User: The site on this SET domain-containing protein, from Gammaproteobacteria, poses a mixed chemical problem. An exposed loop carries a bulky aromatic side chain with an acidic and a basic neighbor, so a binder has to cover greasy surface and satisfy opposite charges within a small area. The binder here is an antibody Fv, and each change is tried on the best design so far, the parent. These are the sequences, with residues counted sequentially along each chain.
Target: MLLVAHYVDRSPIEGLGLYCARDLRAGEPVYRYDWRFVMVMSDAEVRALPEPMRESVLRYSFRGRGEARLTGAMYYCADDSRYMNHADQPSTLWIAERNEYVAARDLPAGSELTCDYRDFCEPEDCEFELR
Starting design: VH: QVQLVQSGAEVKKPGESLKISCKGSGYDLTKSYIGWVRQKPGKGLEWVGIIFLDDSFIRYSPSFQGLVTFSADKSSSTAYLQWSSLQASDTAIYYCARIQESIGYAYIDVWGQGTTVTVSS VL: QSVLTQPPSASGTPGQRVTISCSGGSSKIGLAGVNWYQQLPATAPKLLIYNNNKRPSGVSDRFSGSKSGTSASLAISGLQSVDEADYFCAAFLFNEAELLFGGGTKLTVL

In silico complex, binder last:
């Protein structure tokens, strides 16, 4: 779940992107994983969805890395965090001990919030050019 | 060090009300989910339900829906389990438990010592 | 309704390796991480294993866990008399907001 004031708009990276609506300080929590705001689905459940919803889930969900990926589950964020684009030098960093993304540096209002998709995707599951 | 400290043993009669407590020490309980677990004499573990103290999110196990009430006091880092009318079948040990989560899993990492509730005529 | 099935009892002699099974009949169990709890006589349960095979700090490496599909296993190597306890598997079903417990296995050390 997103912990900061934000908005969704067009992104120079790809499609829609996520932006902070206020200044953020380096280390400030931006996102926290919480099971209540993430839907967990099997491949069979996803295939059974109506086409518009199935396409949304396939586009915006993740499968996890390593042992988490072995379950075969798909994780679909219920909030605007699903619009966060990938960057190699992202504006947010994953803190595994807290299940949080934090601001990587001071970010003025209107900065795009980005993350490294390799935090939660295996390389074969990441489609950077499609986001 | 994180501990969950529960209120002492209770001996009650059928039809009486009861409220038992679970207090966090060494940790702010409002930052995690608290589960309640029942264990009847000589039996296994049964899920009662979950509360998140920060926003008062509550989910009861279907077997306990309407039979118990969860509440919390955020200022004292305390969760409560209560009955409006106890039955003899409520005789059990009741544990509170801290729930930790990550992507794809959740688990109990800290258990309270348990509160023994005895309901007899 | 989802169920986790464990054998009601298991036994071994000191030094042996003992395994305890936990079988789910639901694809929901396949998506969940399996946890294991030890309950010594007259005590609260204690976490042994979380997310199939992870040990918390302070748990002996004699305890190990595995999962394949909807089935999980707890292994105890170098069995000791202090391992005599009840063992419960569990899985958190996120969409149901429910921690599902197995029926428990009483381990006897002979």
């Amino acid at each position: 779940m997103l912990l900061v004031a934000h908005y969704v708009d067009r992104s120079p990276i790809e499609g829609l992107g996520l932006y902070c609506a206020r200044d953020l300080r380096a280390g400030e929590p931006v996102y926290r994983y919480d099971w209540r705001f993430v839907m967990v689905m099997s491949d069979a459940e996803v295939r059974a969805l109506p086409e518009p919803m199935r396409e949304s889930v396939l586009r915006y969900s993740f499968r996890g890395r390593g042992e988490a990926r072995l379950t075969g589950a798909m994780y679909y964020c219920a909030d605007d965090s699903r619009y966060m684009n990938h960057a190699d030098q992202p504006s947010t960093l994953w803190i595994a001990e807290r299940n949080e993304y934090v601001a990587a540096r001071d970010l003025p209002a209107g900065s795009e919030l980005t993350c490294d998709y390799r935090d939660f995707c295996e390389p074969e599951d990441c489609e950077f050019e499609l986001r | 060090q994180v501990q969950l400290v529960q209120s002492g043993a209770e001996v009650k009669k059928p039809g009486e009300s009861l409220k038992i407590s679970c207090k966090g020490s060494g940790y702010d309980l409002t930052k995690s989910y608290i589960g309640w677990v029942r264990q009847k004499p000589g039996k296994g573990l049964e899920w009662v339900g979950i509360i998140f103290l920060d926003d008062s999110f509550i989910r009861y196990s279907p077997s306990f829906q309407g039979l118990v009430t969860f509440s919390a006091d955020k200022s004292s880092s305390t969760a409560y389990l209560q009955w409006s009318s106890l039955q003899a079948s409520d005789t059990a040990i009741y544990y509170c438990a801290r729930i930790q989560e990550s992507i794809g899993y959740a688990y109990i990492d800290v258990w309270g010592q348990g509160t023994t509730v005895t309901v007899s005529s | 309704q989802s169920v986790l099935t464990q054998p009601p009892s298991a036994s071994g002699t000191p030094g042996q390796r003992v395994t305890i099974s936990c079988s789910g009949g639901s694809s929901k169990i396949g998506l969940a991480g399996v946890n294991w709890y030890q309950q010594l006589p007259a005590t609260a349960p204690k976490l042994l294993i979380y997310n199939n095979n992870k040990r918390p700090s302070g748990v002996s490496d004699r305890f190990s866990g595995s999962k394949s599909g909807t089935s999980a296993s707890l292994a105890i190597s170098g069995l000791q008399s202090v391992d005599e306890a009840d063992y419960f598997c569990a899985a958190f079903l996120f969409n149901e907001a429910e921690l599902l417990f197995g029926g428990g296995t009483k381990l006897t050390v002979l």
How does the starting design meet that loop?

Reply: Everything here, structures and effects alike, is what a structure prediction model expects, and real binding may differ. In the model, the target's loop runs through Tyr33, Asp34, Trp35 and Arg36. Heavy-chain Tyr33, Asp55, Phe57, Glu101 and Ile103 cover much of it, while light-chain Phe92, Phe94 and Ala97 pack against Trp35. At the edge, light-chain Asn53 hydrogen-bonds to the target's Glu67, and light-chain Leu31 rests on a patch that includes Val40 and Ala73.

User: Start with heavy-chain Phe57Val. Phe57 is in the second heavy-chain loop, CDR-H2, against the target's Trp35 and Arg36. What does a smaller greasy side chain do there?

Reply: It is predicted to diminish binding greatly, so Phe57 stays in the parent. Phe57 packs on both Trp35 and Arg36, whereas Val57 keeps only a faint touch on Arg36. The likely reason is size: valine is still hydrophobic, but it lacks the broad aromatic ring that covers these two residues.

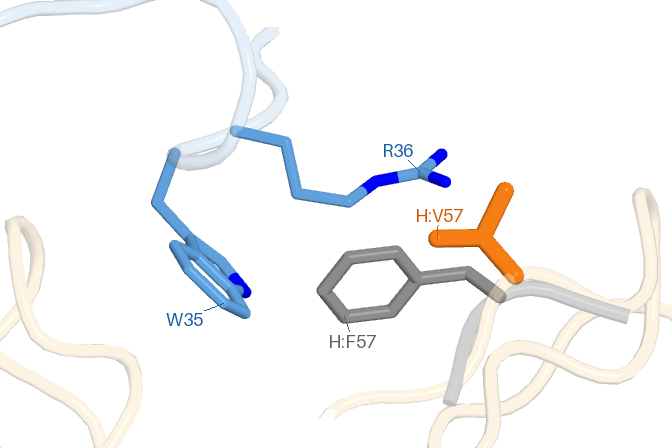
Heavy-chain Phe57Val beside the target's Trp35 and Arg36, with the old side chain in gray, the new one in orange and the target's residues in blue. Only one of the repeated predictions is pictured each time, with dashes for its possible hydrogen bonds; the text goes by what most predictions agree on, which may be fewer bonds.

User: Next is heavy-chain Lys31Arg, in CDR-H1. Both side chains are positive, but arginine is larger. Does that matter here?

Reply: Binding is predicted to stay about the same, and the parent keeps Lys31. The lysine has no steady contact with the target. Arg31 comes close to the target's Arg32, a pairing of like charges, and heavy-chain Ile103 no longer packs on the target's Tyr75. Neither shift looks helpful, yet the modelled effect is negligible, perhaps because this position contributes little to begin with.

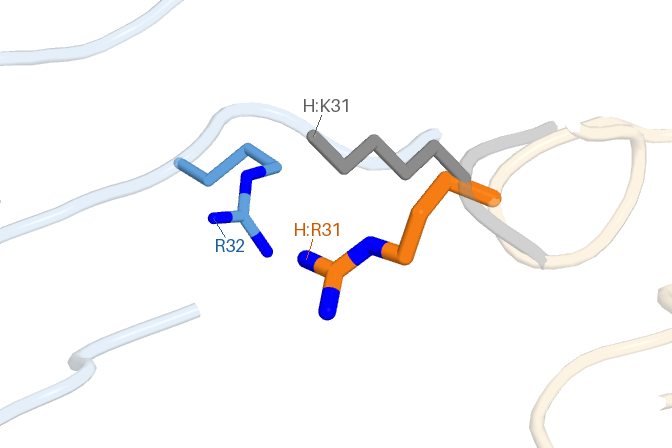
Heavy-chain Lys31Arg near the target's Arg32.

User: Now heavy-chain Glu101Ile, in CDR-H3. Glu101 sits near the target's Asp34, so two negative charges face each other. What if the charge is swapped for a greasy side chain?

Reply: This change is predicted to make little difference to binding, and Glu101 remains. The glutamate's side chain hydrogen-bonds to the backbone of Trp35 and packs on that residue, while its own backbone hydrogen-bonds to Asn99. Ile101 keeps only the packing on Trp35. Nearby, heavy-chain Tyr33 trades its hydrogen bond to Asp34 for one to Trp35 and no longer packs on Asp34 or Arg36. A plausible reading is that relief from the like charges is offset by the lost polar contacts.

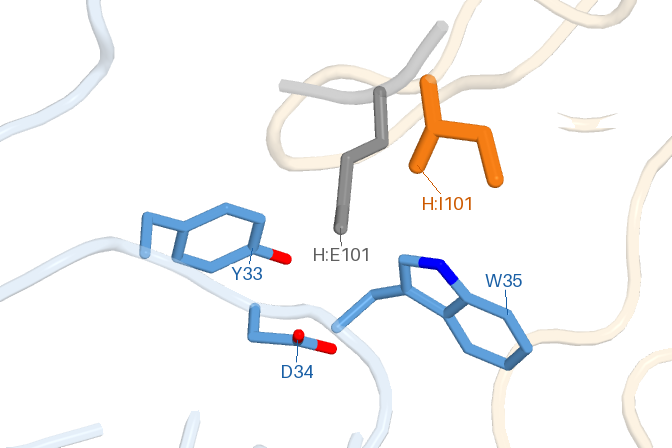
Heavy-chain Glu101Ile with the target's Tyr33, Asp34 and Trp35.

User: On the light chain, take Phe92Met in CDR-L3. Phe92 packs on the target's Trp35. Can a flexible, non-aromatic side chain replace it?

Reply: Predicted binding is essentially unchanged, so the parent goes on with Phe92. Met92 makes no steady contact with the target, so the packing on Trp35 is lost from this position. Heavy-chain Phe52 picks up packing on Arg36. Since light-chain Phe94 and Ala97 also pack on Trp35 in the parent, the tryptophan may be well enough covered to tolerate the loss.

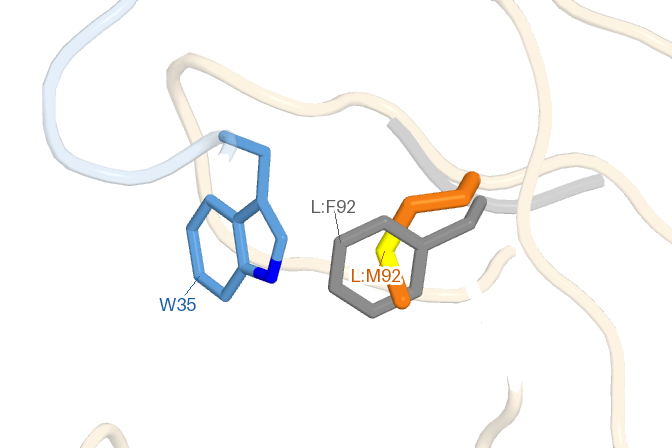
Light-chain Phe92Met beside the target's Trp35.

User: Consider heavy-chain Asp55Glu, back in CDR-H2. Asp55 forms a salt bridge with the target's Arg36, and glutamate carries the same charge on a longer side chain. Is charge all that counts?

Reply: The longer acid is predicted to diminish binding, and Asp55 is retained. Glu55 has no steady contact with the target, so the salt bridge to Arg36 is gone. Heavy-chain Lys31 also ends up near Arg32, positive against positive, although heavy-chain Glu101 gains packing on the target's Tyr33. The inference is that side-chain length matters here as well as charge.

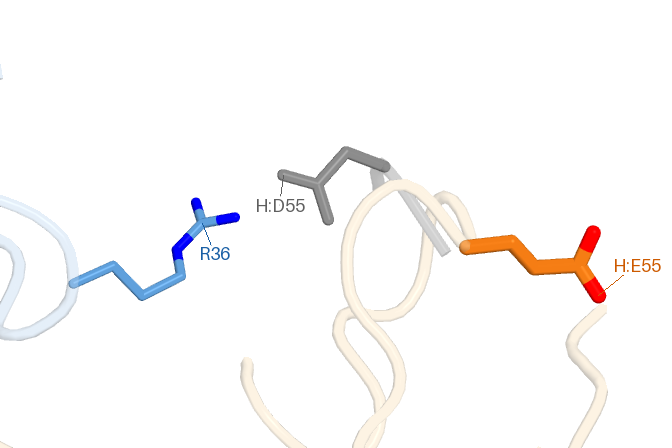
Heavy-chain Asp55Glu with the target's Arg36.

User: And heavy-chain Asp55Gln at the same position? It is about as long as glutamate but neutral.

Reply: Glutamine too is predicted to diminish binding, leaving Asp55 in place. Gln55 makes no steady contact with the target, and the salt bridge to Arg36 disappears again. Lys31 once more lies close to Arg32. Glutamine cannot supply the negative charge that pairs with Arg36, which probably accounts for the loss.

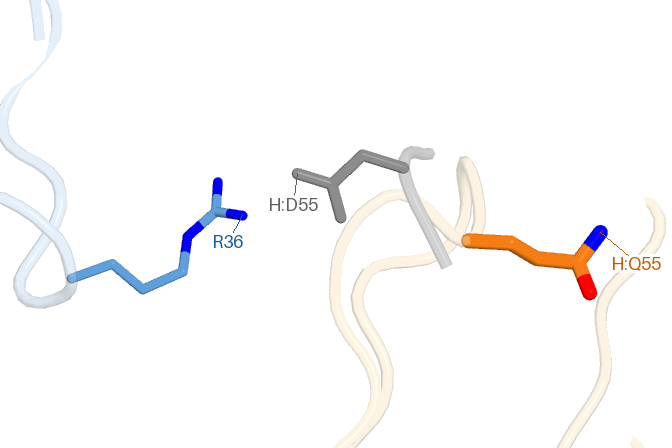
Heavy-chain Asp55Gln with the target's Arg36.

User: Return to CDR-H3 with heavy-chain Glu101Gln. This removes the charge, as isoleucine did, but keeps a polar side chain of similar size. What follows?

Reply: This one is predicted to boost binding, and Gln101 is carried into the parent. Where Glu101 set a negative charge near Asp34, Gln101 hydrogen-bonds to Asp34 and packs on it. The side chain's hydrogen bond to the backbone of Trp35, the packing on Trp35 and the backbone hydrogen bond to Asn99 all remain. Compared with isoleucine, the likely advantage is that glutamine removes the repulsion without giving up the polar contacts.

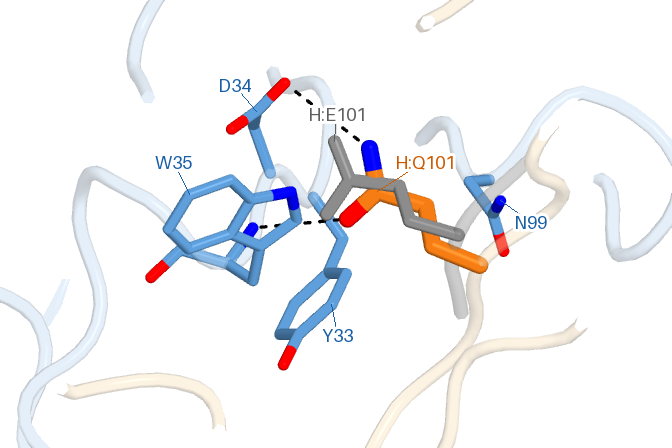
Heavy-chain Glu101Gln with the target's Tyr33, Asp34, Trp35 and Asn99.

User: With Gln101 in the parent, try heavy-chain Lys31Arg again. Does the new background alter the answer?

Reply: Predicted binding again holds level, and Lys31 stays. The lysine still has no steady contact, and Arg31 again comes close to the target's Arg32. An extra positive charge is not being added, only moved nearer to another one, so there is no obvious source of gain.

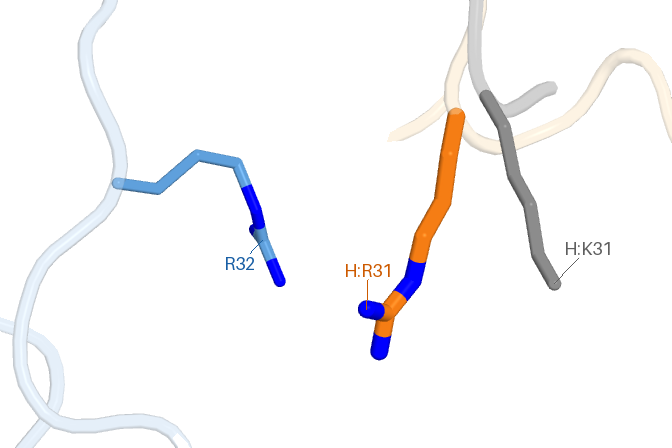
Heavy-chain Lys31Arg near the target's Arg32, in the parent with Gln101.

User: Heavy-chain Ala106Val is a small change further along CDR-H3. Ala106 has no steady contact with the target. Can slightly more hydrophobic bulk do anything?

Reply: It is predicted to boost binding, so Val106 joins Gln101 in the parent. Val106 now packs on the target's Trp35, which alanine does not reach steadily. Light-chain Asn52 also gains a hydrogen bond to Glu67. The added greasy surface against the tryptophan is a reasonable explanation, though the new contact at Glu67 may contribute.

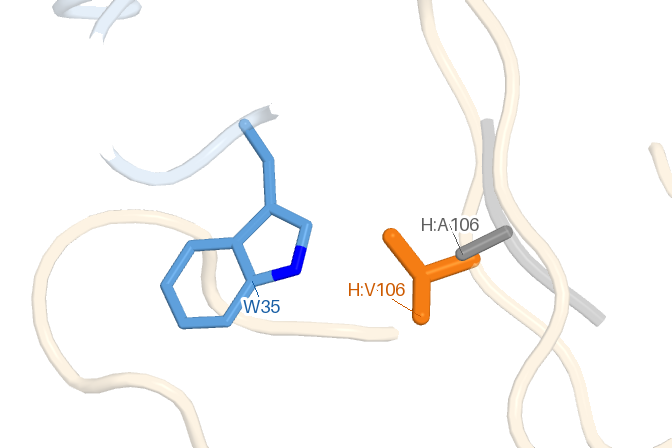
Heavy-chain Ala106Val beside the target's Trp35.

User: In this parent, with both Gln101 and Val106, what does heavy-chain Lys31Arg do?

Reply: The model expects no real change in binding, and the parent keeps its lysine. The contacts repeat the earlier pattern: nothing steady from Lys31, then a like-charge approach to Arg32 from Arg31. Swapping one positive side chain for another offers this part of the target nothing new.

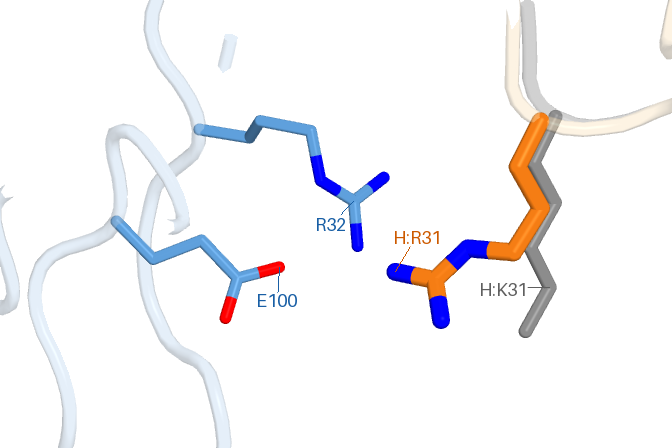
Heavy-chain Lys31Arg with the target's Arg32 and Glu100.

User: Heavy-chain Ser102Gly sits right beside Gln101 in CDR-H3. Ser102 only brushes the target's Tyr33 and Asn99, and glycine has no side chain beyond a hydrogen. What is expected?

Reply: Removing the side chain is predicted to boost binding, and Gly102 enters the parent. The listed contacts do not explain it: Gly102 touches Tyr33 and Asn99 as lightly as Ser102 does. Glycine generally gives a loop more freedom, which might help its neighbors settle, but that is only a possibility.

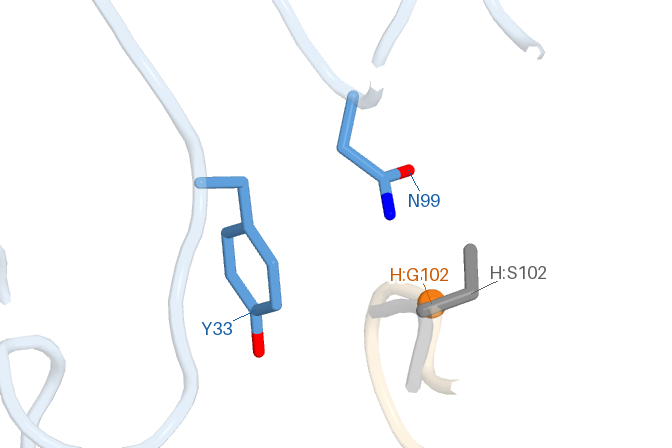
Heavy-chain Ser102Gly near the target's Tyr33 and Asn99.

User: The parent now holds Gln101, Gly102 and Val106. What about heavy-chain Asp54Glu in CDR-H2, next door to the Asp55 that pairs with Arg36?

Reply: Binding is predicted to remain much as it was, and Asp54 stays. Neither Asp54 nor Glu54 has a steady contact with the target. The charge is the same and the extra length reaches nothing, which fits the flat result.

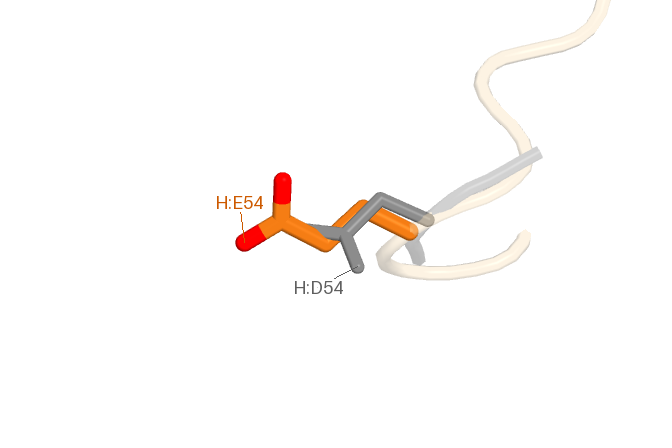
Heavy-chain Asp54Glu, with no target residue close enough to be drawn.

User: Heavy-chain Gln100Glu lies on the other side of CDR-H3 from Gly102, next to Gln101. Does adding a negative charge there matter?

Reply: Little shift in binding is predicted, so Gln100 is kept. Neither side chain makes steady contact with the target. The charge probably sits too far from the target to have much influence, unlike the one originally at position 101.

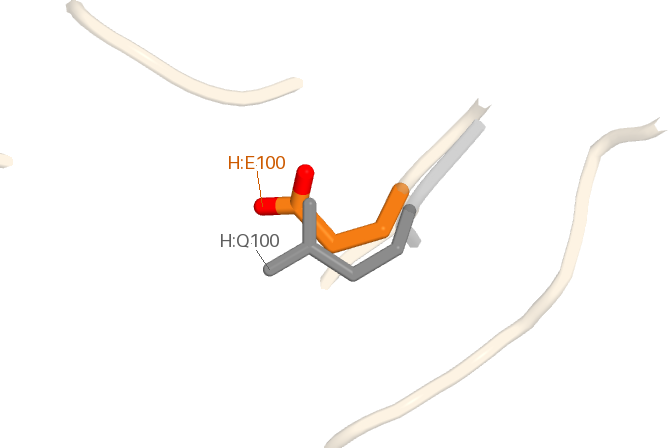
Heavy-chain Gln100Glu, with no target residue close enough to be drawn.

User: Heavy-chain Tyr33Trp tests a central CDR-H1 residue. Tyr33 hydrogen-bonds to the target's Asp34 and Arg36 and packs along the loop. Would a larger aromatic ring serve as well?

Reply: Tryptophan here is predicted to diminish binding, and the parent retains Tyr33. Trp33 still packs on Trp35 and Arg36, but both hydrogen bonds and the packing on Asp34 are lost. Heavy-chain Gln101 also stops packing on Asp34 and Trp35. It seems that aromatic surface alone does not replace tyrosine's combination of ring and hydroxyl.

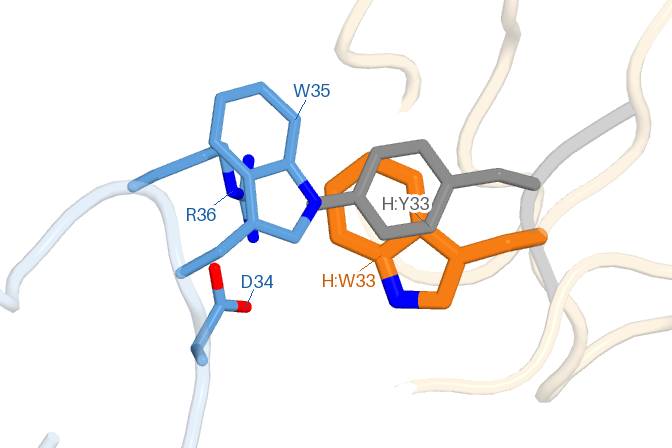
Heavy-chain Tyr33Trp with the target's Asp34, Trp35 and Arg36.

User: At the light-chain edge, consider Asn53Ser in CDR-L2. Asn53 hydrogen-bonds to the target's Glu67 and packs on it. Is a shorter polar side chain enough?

Reply: The prediction shows binding about level, and Asn53 remains. Ser53 only grazes Glu67, losing the hydrogen bond, while light-chain Asn51 begins to pack on that glutamate. Neighboring contacts may make up for the loss, so Asn53 does not appear critical by itself.

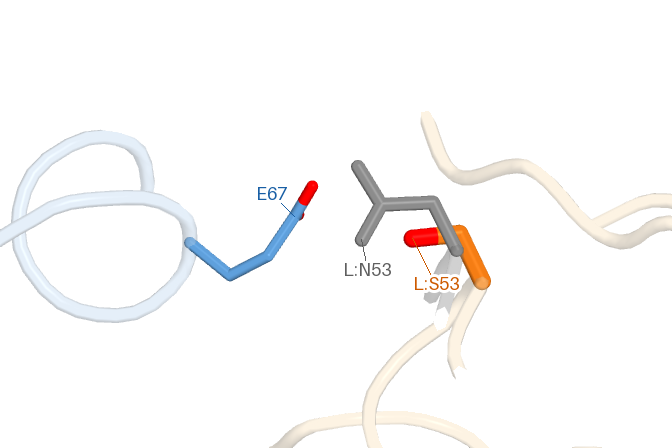
Light-chain Asn53Ser with the target's Glu67.

User: And heavy-chain Lys31Arg in the parent that now includes Gly102?

Reply: Once more, predicted binding barely moves, and Lys31 is kept. Arg31 approaches the target's Arg32, and heavy-chain Gln101 loses its packing on Trp35. As before, a larger positive side chain finds no favorable partner here.

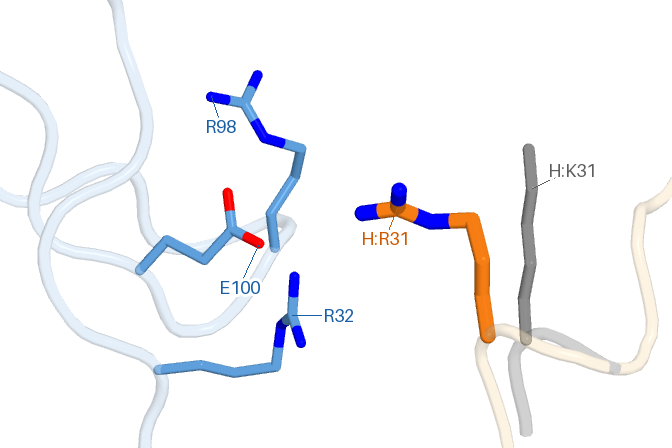
Heavy-chain Lys31Arg with the target's Arg32, Arg98 and Glu100.

User: Which design is the overall best, and what does this target want from a binder?

Reply: The best is the starting design with heavy-chain Glu101Gln/Ser102Gly/Ala106Val, predicted to boost binding greatly over the start.
Final design: VH: QVQLVQSGAEVKKPGESLKISCKGSGYDLTKSYIGWVRQKPGKGLEWVGIIFLDDSFIRYSPSFQGLVTFSADKSSSTAYLQWSSLQASDTAIYYCARIQQGIGYVYIDVWGQGTTVTVSS VL: QSVLTQPPSASGTPGQRVTISCSGGSSKIGLAGVNWYQQLPATAPKLLIYNNNKRPSGVSDRFSGSKSGTSASLAISGLQSVDEADYFCAAFLFNEAELLFGGGTKLTVL

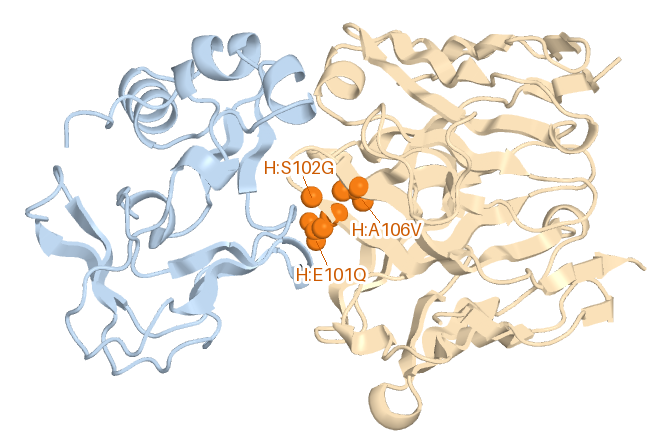
The whole final complex, with the target in pale blue, the binder in pale orange and the side chains that differ from the start as orange spheres.

The predictions favor a binder built around the target's Trp35, with polar partners for Asp34 and Arg36. On the heavy chain, position 57 wants a broad aromatic ring, and position 33 wants tyrosine, which joins ring packing to hydrogen bonding. Position 55 wants aspartate: a longer acid or a neutral side chain loses the salt bridge to Arg36. Position 101 favors a neutral, polar side chain such as glutamine over an acid facing Asp34 or a purely greasy residue. Valine at 106 adds useful packing on Trp35, and glycine at 102 is favored for reasons the contacts leave open.

Heavy-chain Ile103, which packs on Tyr33, Phe62 and Tyr75, and light-chain Phe94, which packs on Trp35 and Val40, look like supports, though neither is tested by substitution. Light-chain positions 92 and 53 appear more forgiving. What to avoid is shrinking the ring at 57, breaking the Arg36 salt bridge, or expecting a gain from arginine at heavy-chain position 31, where the target's Arg32 is already positive.